# Fitting a helical minibinder to an Absicoccus protein

The starting design is a 70-residue minibinder that lays its first helix across the target, a C-GCAxxG-C-C family protein from Absicoccus. Its second helix makes only light contact. All structures and outcomes here are computed predictions, not assay results.

Target: MKEPSEELIEQIAHDFTQEHMMCSQVTFAYAAKKLGYNVDTAKHMASIFGGGMMNGERCGALTGALMGLGLKYGHSGPEDKANEQTLQAKKKALEAAFMDQYHSLLCKDVIGANFGTPEGQKKIQEEQLTKNCPLLTARVCMLLDELL

Starting design: DKRRKIRRARLEIYMYLAHNMQFLKIIRAQIENTDDPEDQKFYRKEERKQRREIRRLERQLRKLKKKLKQ

Co-folded model of the target and the binder:
């Protein structure tokens, strides 16, 4: 997997700090912008998936990217199904690349603690466990560059 | 390379800011999800601590940005 530039990582870290974004909002907004959809709508839709839905579940960066795949390859009714095979193949490729890098799709496994528990919250703060989430998010955005 | 070191220091500050902002969001969610007054007091104290750390990091960030404009 190609490594992101320091400039991309910094821009994403800036989005977290200055735009108050969570990882899911960053990756879905990235996809929306690339595909010509309303970025603010994407940010709204992806608001709750960060921190593994606040419970250490599916990584928010990955969830936002999966919604991005849906924007291009999803369907909205029976006449709009030509892309289903492509959608499933793209999902598989995205998750396989993520698994190869991080060895789990779950936020709690990737960062080493669960946002949804007091013990996890304490560990995350004391050990700065989300410090590398901008890098992770940048890698997912680069996967979207390849898949979209 | 002096400018490269400053840019890397800036990146490091942004990554810590990203962490603190995400943690602040978690603390604020806990304030909304608990009815216990003692828990509320604890989380609001933590919220203030995180806001102070963010301001400290933002001051460091401004100093680095000035150096890069020169």
């Amino acid at each position: 997997m190609k490594e992101p530039s320091e400039e991309l990582i910094e821009q994403i870290a800036h989005d977290f700090t200055q735009e108050h974004m969570m990882c899911s909002q960053v990756t879905f907004a990235y996809a929306a912008k690339k595909l010509g959809y309303n970025v603010d709508t994407a940010k709204h839709m992806a608001s709750i998936f960060g921190g593994g839905m606040m419970n250490g579940e599916r990584c928010g960066a990955l969830t936002g990217a999966l919604m991005g795949l849906g924007l291009k390859y999803g369907h909205s009714g029976p006449e709009d199904k030509a892309n289903e095979q492509t959608l499933q193949a793209k999902k598989k490729a995205l998750e396989a690349a993520f698994m190869d890098q991080y060895h789990s799709l779950l936020c709690k496994d990737v960062i080493g603690a669960n946002f949804g528990t007091p013990e996890g919250q304490k560990k995350i703060q004391e050990e700065q466990l989300t410090k590398n989430c901008p890098l992770l998010t940048a890698r997912v955005c680069m996967l979207l560059d390849e898949l979209l | 390379d002096k400018r490269r070191k400053i840019r890397r220091a800036r990146l490091e500050i942004y990554m810590y800011l990203a962490h603190n902002m995400q943690f602040l969001k978690i603390i604020r969610a806990q304030i909304e999800n608990t009815d216990d007054p003692e828990d509320q007091k604890f989380y609001r104290k933590e919220e203030r601590k995180q806001r102070r750390e963010i301001r400290r990091l933002e001051r460091q960030l401004r100093k680095l940005k000035k150096k890069l404009k020169q």

Each candidate is made from, and compared with, the best design so far, called the parent sequence. Edits always refer to the binder.

## Along the first helix

Problem: Arg10 forms a salt bridge with target Glu10, and Met15 packs against target Lys131 and Asn132. What follows from Arg10Lys with Met15Asn?

Solution: The candidate ranks worse and has no reliable modelled pose. Lysine keeps the charge, but both replacements are shorter and may not reach their partners.

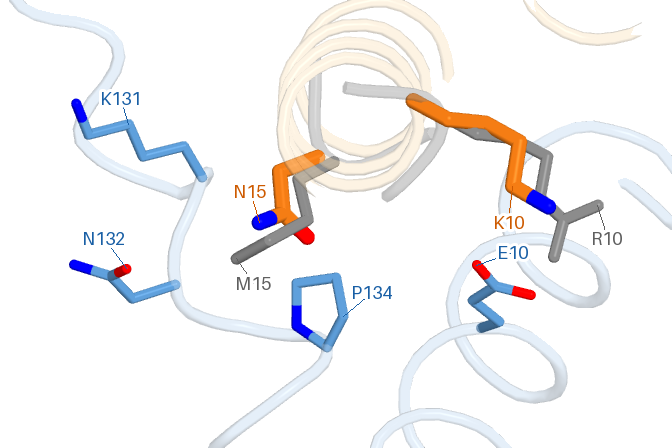
Met15Asn and Arg10Lys near target Glu10, Lys131 and Asn132, with old side chains gray, new ones orange and target residues blue. The close-ups each come from a single predicted structure, whose polar contacts are dashed; the text goes by what most predictions agree on, which may be fewer bonds.

Problem: Met15 touches target Lys131 and Asn132, Ala18 target Phe16 and Pro134, Met21 target Thr17 and His20, and Ile26 target Met54, Phe115 and Gln121. How do Met15Gln, Ala18Tyr, Met21Leu and Ile26Tyr fare?

Solution: The set is predicted to be deleterious, and its placement is uncertain. Tyrosine may overfill the space around Ala18, though any of the edits could contribute.

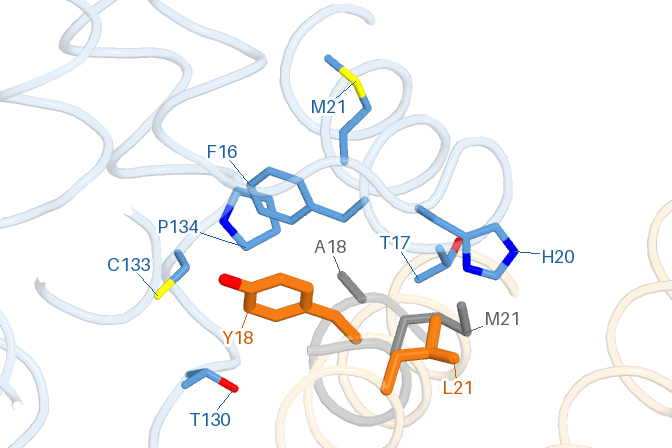
Ala18Tyr and Met21Leu near target Phe16, Thr17, His20 and Pro134.

Problem: Leu11 rests on target Glu6, Ile9 and Glu10. Met21 meets target Thr17 and His20, Gln22 target Met22, and Gln30 target Gln121. What about Leu11Glu, Met21Arg, Gln22Arg and Gln30Asp?

Solution: A large loss is predicted, with no dependable pose. Every edit introduces a charge, and the new Glu11 would probably be repelled by the target's glutamates.

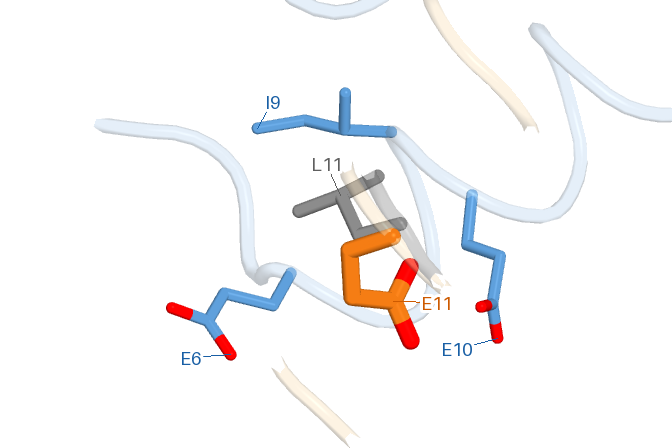
Leu11Glu, laid onto the parent's pose, beside target Glu6, Ile9 and Glu10.

Problem: Met15 contacts target Lys131 and Asn132, while Lys25 touches target His20 and Met22 and hydrogen-bonds to the His20 backbone. What do Met15Gln and Lys25Gln do?

Solution: The pair is predicted to be neutral. Gln25 reproduces the lysine's contacts, so the charge seems dispensable. Gln15 still touches target Lys131, although binder Glu12 loses its salt bridge to that residue.

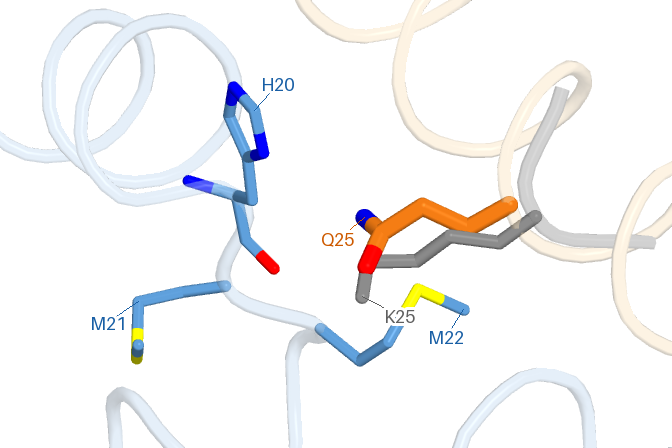
Lys25Gln beside target His20, Met21 and Met22.

## Around the target's later helices and loops

Problem: Glu12 pairs with target Lys131, and Gln50 hydrogen-bonds to target Gln125. How does Glu12Pro with Gln50His rank?

Solution: It ranks far worse, and the binder cannot be placed with confidence. Proline lacks the backbone NH that a helix needs, so distortion of the first helix is a plausible cause.

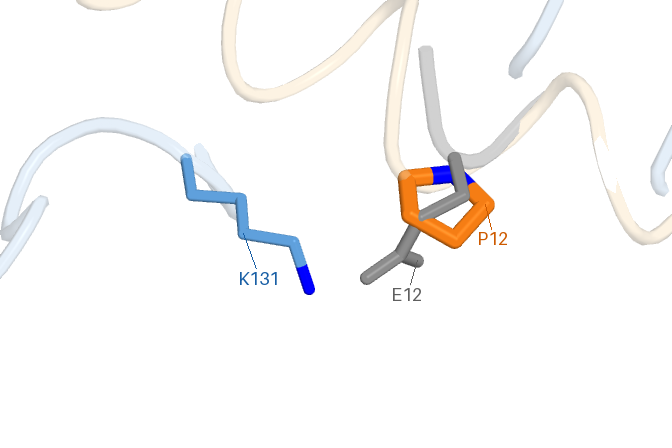
Glu12Pro, laid onto the parent's pose, near target Lys131.

Problem: His19 touches target Ile124 and Gln128 and hydrogen-bonds to target Thr130, while Gln30 leans on target Gln121. What comes of His19Ala and Gln30His?

Solution: The candidate outperforms the parent sequence by a wide margin in silico and replaces it. Ala19 nestles against target Thr130, Lys131 and Pro134. His30 hydrogen-bonds to target Gln121 and the backbones of target Met54 and Phe115, and binder Tyr14 gains a hydrogen bond to target Thr17. The small alanine may let the helix settle while the histidine anchors it, but their shares cannot be separated.

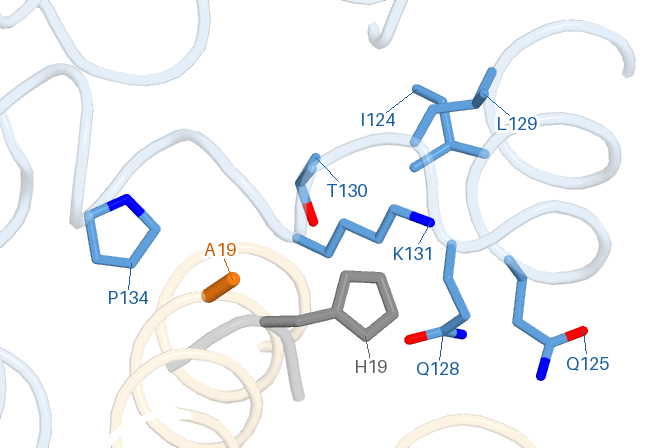
His19Ala among target Ile124, Gln128, Thr130, Lys131 and Pro134.

Problem: Ala19 sits against target Thr130, Lys131 and Pro134. Gln22 now touches target Phe16, Met22 and Cys23, hydrogen-bonding to the Cys23 backbone. What is the effect of Ala19Gln and Gln22Ile?

Solution: The pair is computed to be strongly unfavorable, leaving the pose unresolved. Glutamine probably crowds position 19, and isoleucine's side chain cannot form the hydrogen bond.

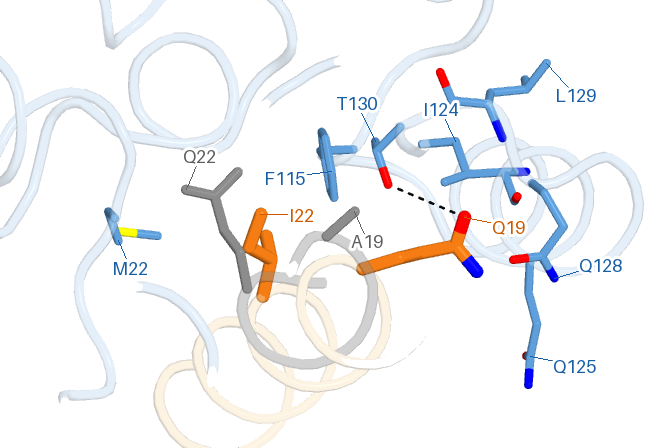
Ala19Gln and Gln22Ile near target Met22, Phe115, Ile124 and Thr130.

Problem: Leu17 touches target Thr17, and Lys25 bonds to the target His20 backbone. Tyr43 covers target Thr117, Pro118 and Gln121, and Glu46 meets target Lys122. How do Leu17Tyr, Lys25Phe, Tyr43Lys and Glu46Thr compare?

Solution: Together they underperform in silico. Tyr17 keeps its contact, Lys43 hydrogen-bonds to target Gln121, and the Thr46 backbone bonds to target Gln125. These additions apparently fail to offset the packing lost at position 43 and the hydrogen bonds lost at position 25 and binder Tyr14.

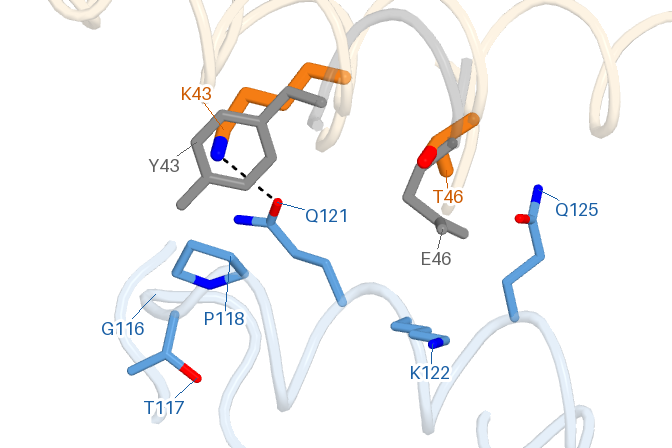
Tyr43Lys and Glu46Thr facing target Pro118, Gln121, Lys122 and Gln125.

## The target's first helix and its neighbors

Problem: Leu11 lies on target Glu6 and Glu10, and Tyr14 on target Glu10, Ala13 and Thr17. Gln22 bonds to the target Cys23 backbone, and Asp39 touches target Pro118. What happens with Leu11Val, Tyr14Glu, Gln22Asn and Asp39Ile?

Solution: The candidate ranks much worse. Val11, Glu14 and Ile39 only graze the target, while Asn22 touches just target Phe16 and loses the hydrogen bond. The smaller side chains at 11, 14 and 22 probably lack the necessary reach.

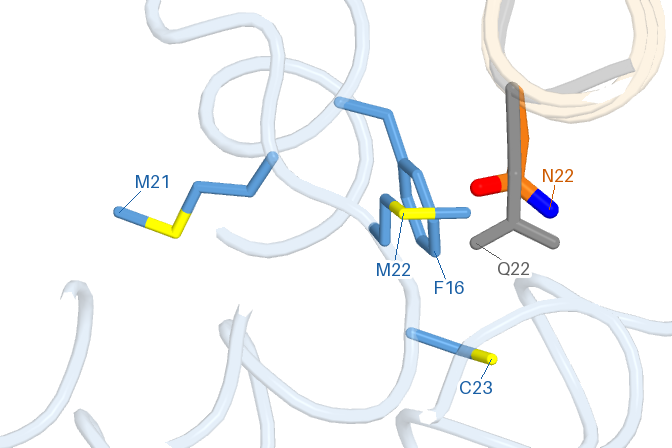
Gln22Asn beside target Phe16, Met22 and Cys23.

Problem: Tyr14 packs along the target's first helix and hydrogen-bonds to its Thr17, while Ala18 sits among target Ala13, Phe16 and Pro134. What do Tyr14Met and Ala18Met bring?

Solution: They bring a large predicted loss and no trustworthy pose. Methionine lacks tyrosine's ring and hydroxyl. At position 18 it may be too big, as tyrosine may have been earlier.

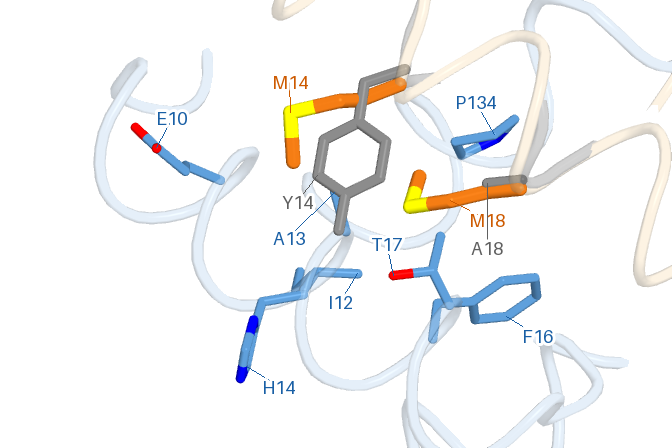
Ala18Met and Tyr14Met near target Ala13, Phe16, Thr17 and Pro134.

## Contacts from both binder helices

Problem: Phe23 contacts target Phe115, Gln121, Ile124 and Gln125. Tyr43 covers target Thr117, Pro118 and Gln121, Glu46 meets target Lys122, and Lys49 target Gln125. Where do Phe23Gln, Tyr43Phe, Glu46Val and Lys49Ala lead?

Solution: The combination is predicted to be beneficial and becomes the parent sequence. Gln23 stays against target Phe115 and Ile124 and adds a hydrogen bond to target Thr130. Phe43 retains target Pro118 and Gln121, Val46 spans target Gln121, Lys122 and Gln125, and the Ala49 backbone bonds to that last glutamine. The gain may reflect both the polar bonds and nonpolar packing on the target's long side chains.

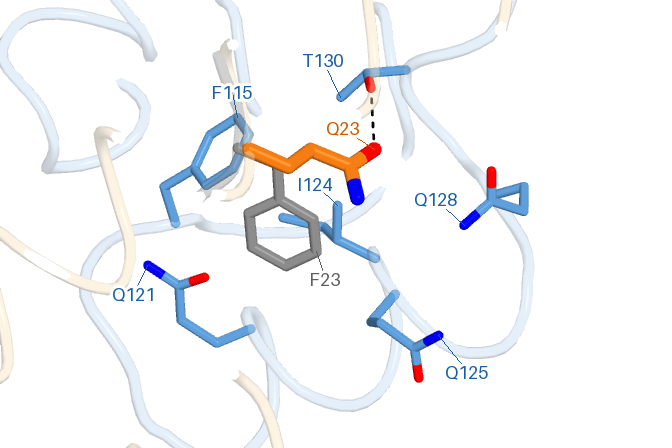
Phe23Gln among target Phe115, Ile124, Gln125 and Thr130.

Problem: Leu11 touches target Glu6, Ile9 and Glu10, and Gln22 bonds to the target Cys23 backbone. Ala49 meets target Gln125, and Glu53 target Gln128. How do Leu11Tyr, Gln22Tyr, Ala49Phe and Glu53Gln perform?

Solution: They underperform badly in silico. Tyr22 reaches target Phe115 and trades the Cys23 bond for one to the target Gly51 backbone. Tyr11 loses target Ile9, Phe49 loses its backbone bond, and Gln53 has no lasting contact. Binder Ala18 and Ala19 both leave target Pro134, suggesting that the added bulk shifts the helix.

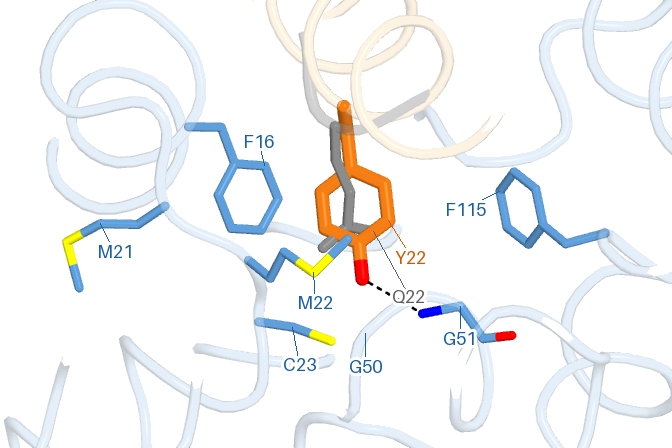
Gln22Tyr near target Phe16, Cys23, Gly51 and Phe115.

Problem: Arg10 forms a salt bridge with target Glu10, and Phe43 rests on target Pro118 and Gln121. What results from Arg10Tyr and Phe43Leu?

Solution: The pair is computed to be favorable and is carried forward. Tyr10 only brushes target Glu10, but binder Arg7 now forms salt bridges with target Glu6 and Glu10. Leu43 keeps the same partners, and binder Phe42 gains target Glu119. Arg7 may more than compensate for Arg10, though neither edit is tested alone.

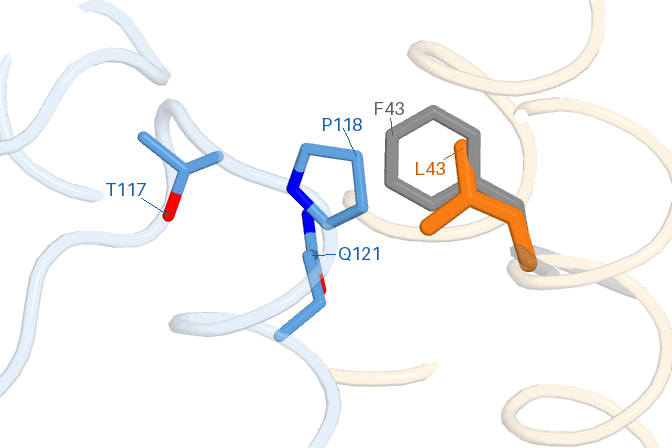
Phe43Leu beside target Thr117, Pro118 and Gln121.

Problem: Tyr14 hydrogen-bonds to target Thr17, and Gln23 to target Thr130. Phe42 covers target Pro118, Glu119 and Lys122, and Gln50 touches target Gln125. How do Tyr14Arg, Gln23Arg, Phe42Tyr and Gln50Glu rank?

Solution: The candidate ranks worse. Arg23 bonds to target Gln128 as well as Thr130, and Tyr42 and Glu50 keep their predecessors' partners. Arg14, however, touches only target Ala13, which makes removal of the tyrosine a likely cost.

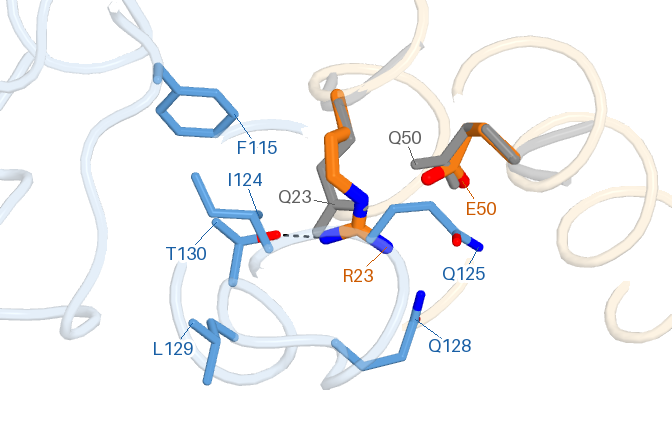
Gln23Arg and Gln50Glu near target Ile124, Gln125, Gln128 and Thr130.

Problem: Arg7 pairs with target Glu6 and Glu10, and Arg8 skims that Glu6. Gln23 bonds to target Thr130, and Ile27 packs against target Gln121. What about Arg7Pro, Arg8Glu, Gln23Leu and Ile27Ala?

Solution: The set is predicted to be strongly deleterious. Pro7 and Glu8 hold no stable contact, Leu23 packs without the hydrogen bond, and Ala27 hardly reaches its partner. Losing positive charge beside an acidic patch probably hurts, and proline may also disturb the helix.

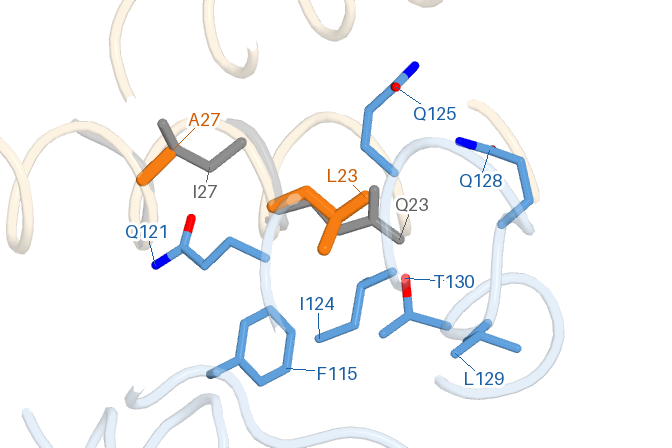
Gln23Leu and Ile27Ala near target Phe115, Gln121, Ile124 and Thr130.

Problem: Met21 touches target Thr17, and Glu53 target Gln128. What do Met21Val and Glu53Lys change?

Solution: The result is a predicted loss. Val21 keeps its partner and Lys53 bonds to the target Gln125 backbone, but binder Asn20 loses a hydrogen bond to target Gln128. The contacts do not clearly explain the outcome, though valine's low helix propensity may contribute.

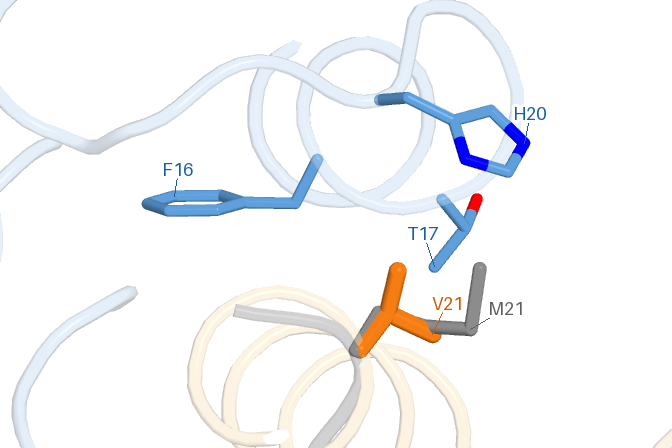
Met21Val beside target Phe16, Thr17 and His20.

## The whole interface

The best design carries Arg10Tyr, His19Ala, Gln23 in place of Phe23, Gln30His, Tyr43Leu, Glu46Val and Lys49Ala. It ranks far better than the start, and its predicted interface is confident.

Final design: DKRRKIRRAYLEIYMYLAANMQQLKIIRAHIENTDDPEDQKFLRKVERAQRREIRRLERQLRKLKKKLKQ

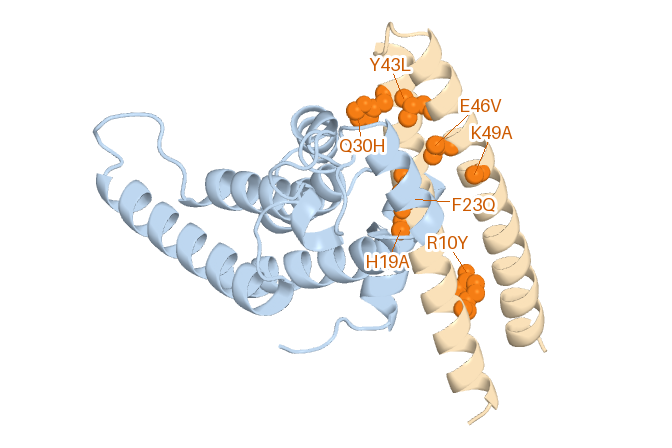
The final complex, with the target pale blue, the binder pale orange and side chains that differ from the start as orange spheres.

Because the edits come in groups, preferences at single positions are inferences. Along the target's first helix, the predictions favor binder Arg7 at the glutamates, Leu11 over target Ile9, and Tyr14 for packing and a hydrogen bond to target Thr17. Near target Pro134, they favor small alanines at binder positions 18 and 19.

They also favor polar side chains of the right reach: binder Gln22 for the target Cys23 backbone, Gln23 for target Thr130, and His30 for the target Met54 and Phe115 backbones. Lysine or glutamine at position 25 serves the target His20 backbone. On the second helix, nonpolar Phe42, Leu43 and Val46 suit the target surface from Pro118 to Gln125.

The predictions argue against proline in the first helix, acidic residues facing target Glu6 and Glu10, bulk at binder positions 18 and 19, and replacing binder Tyr14 or Gln22.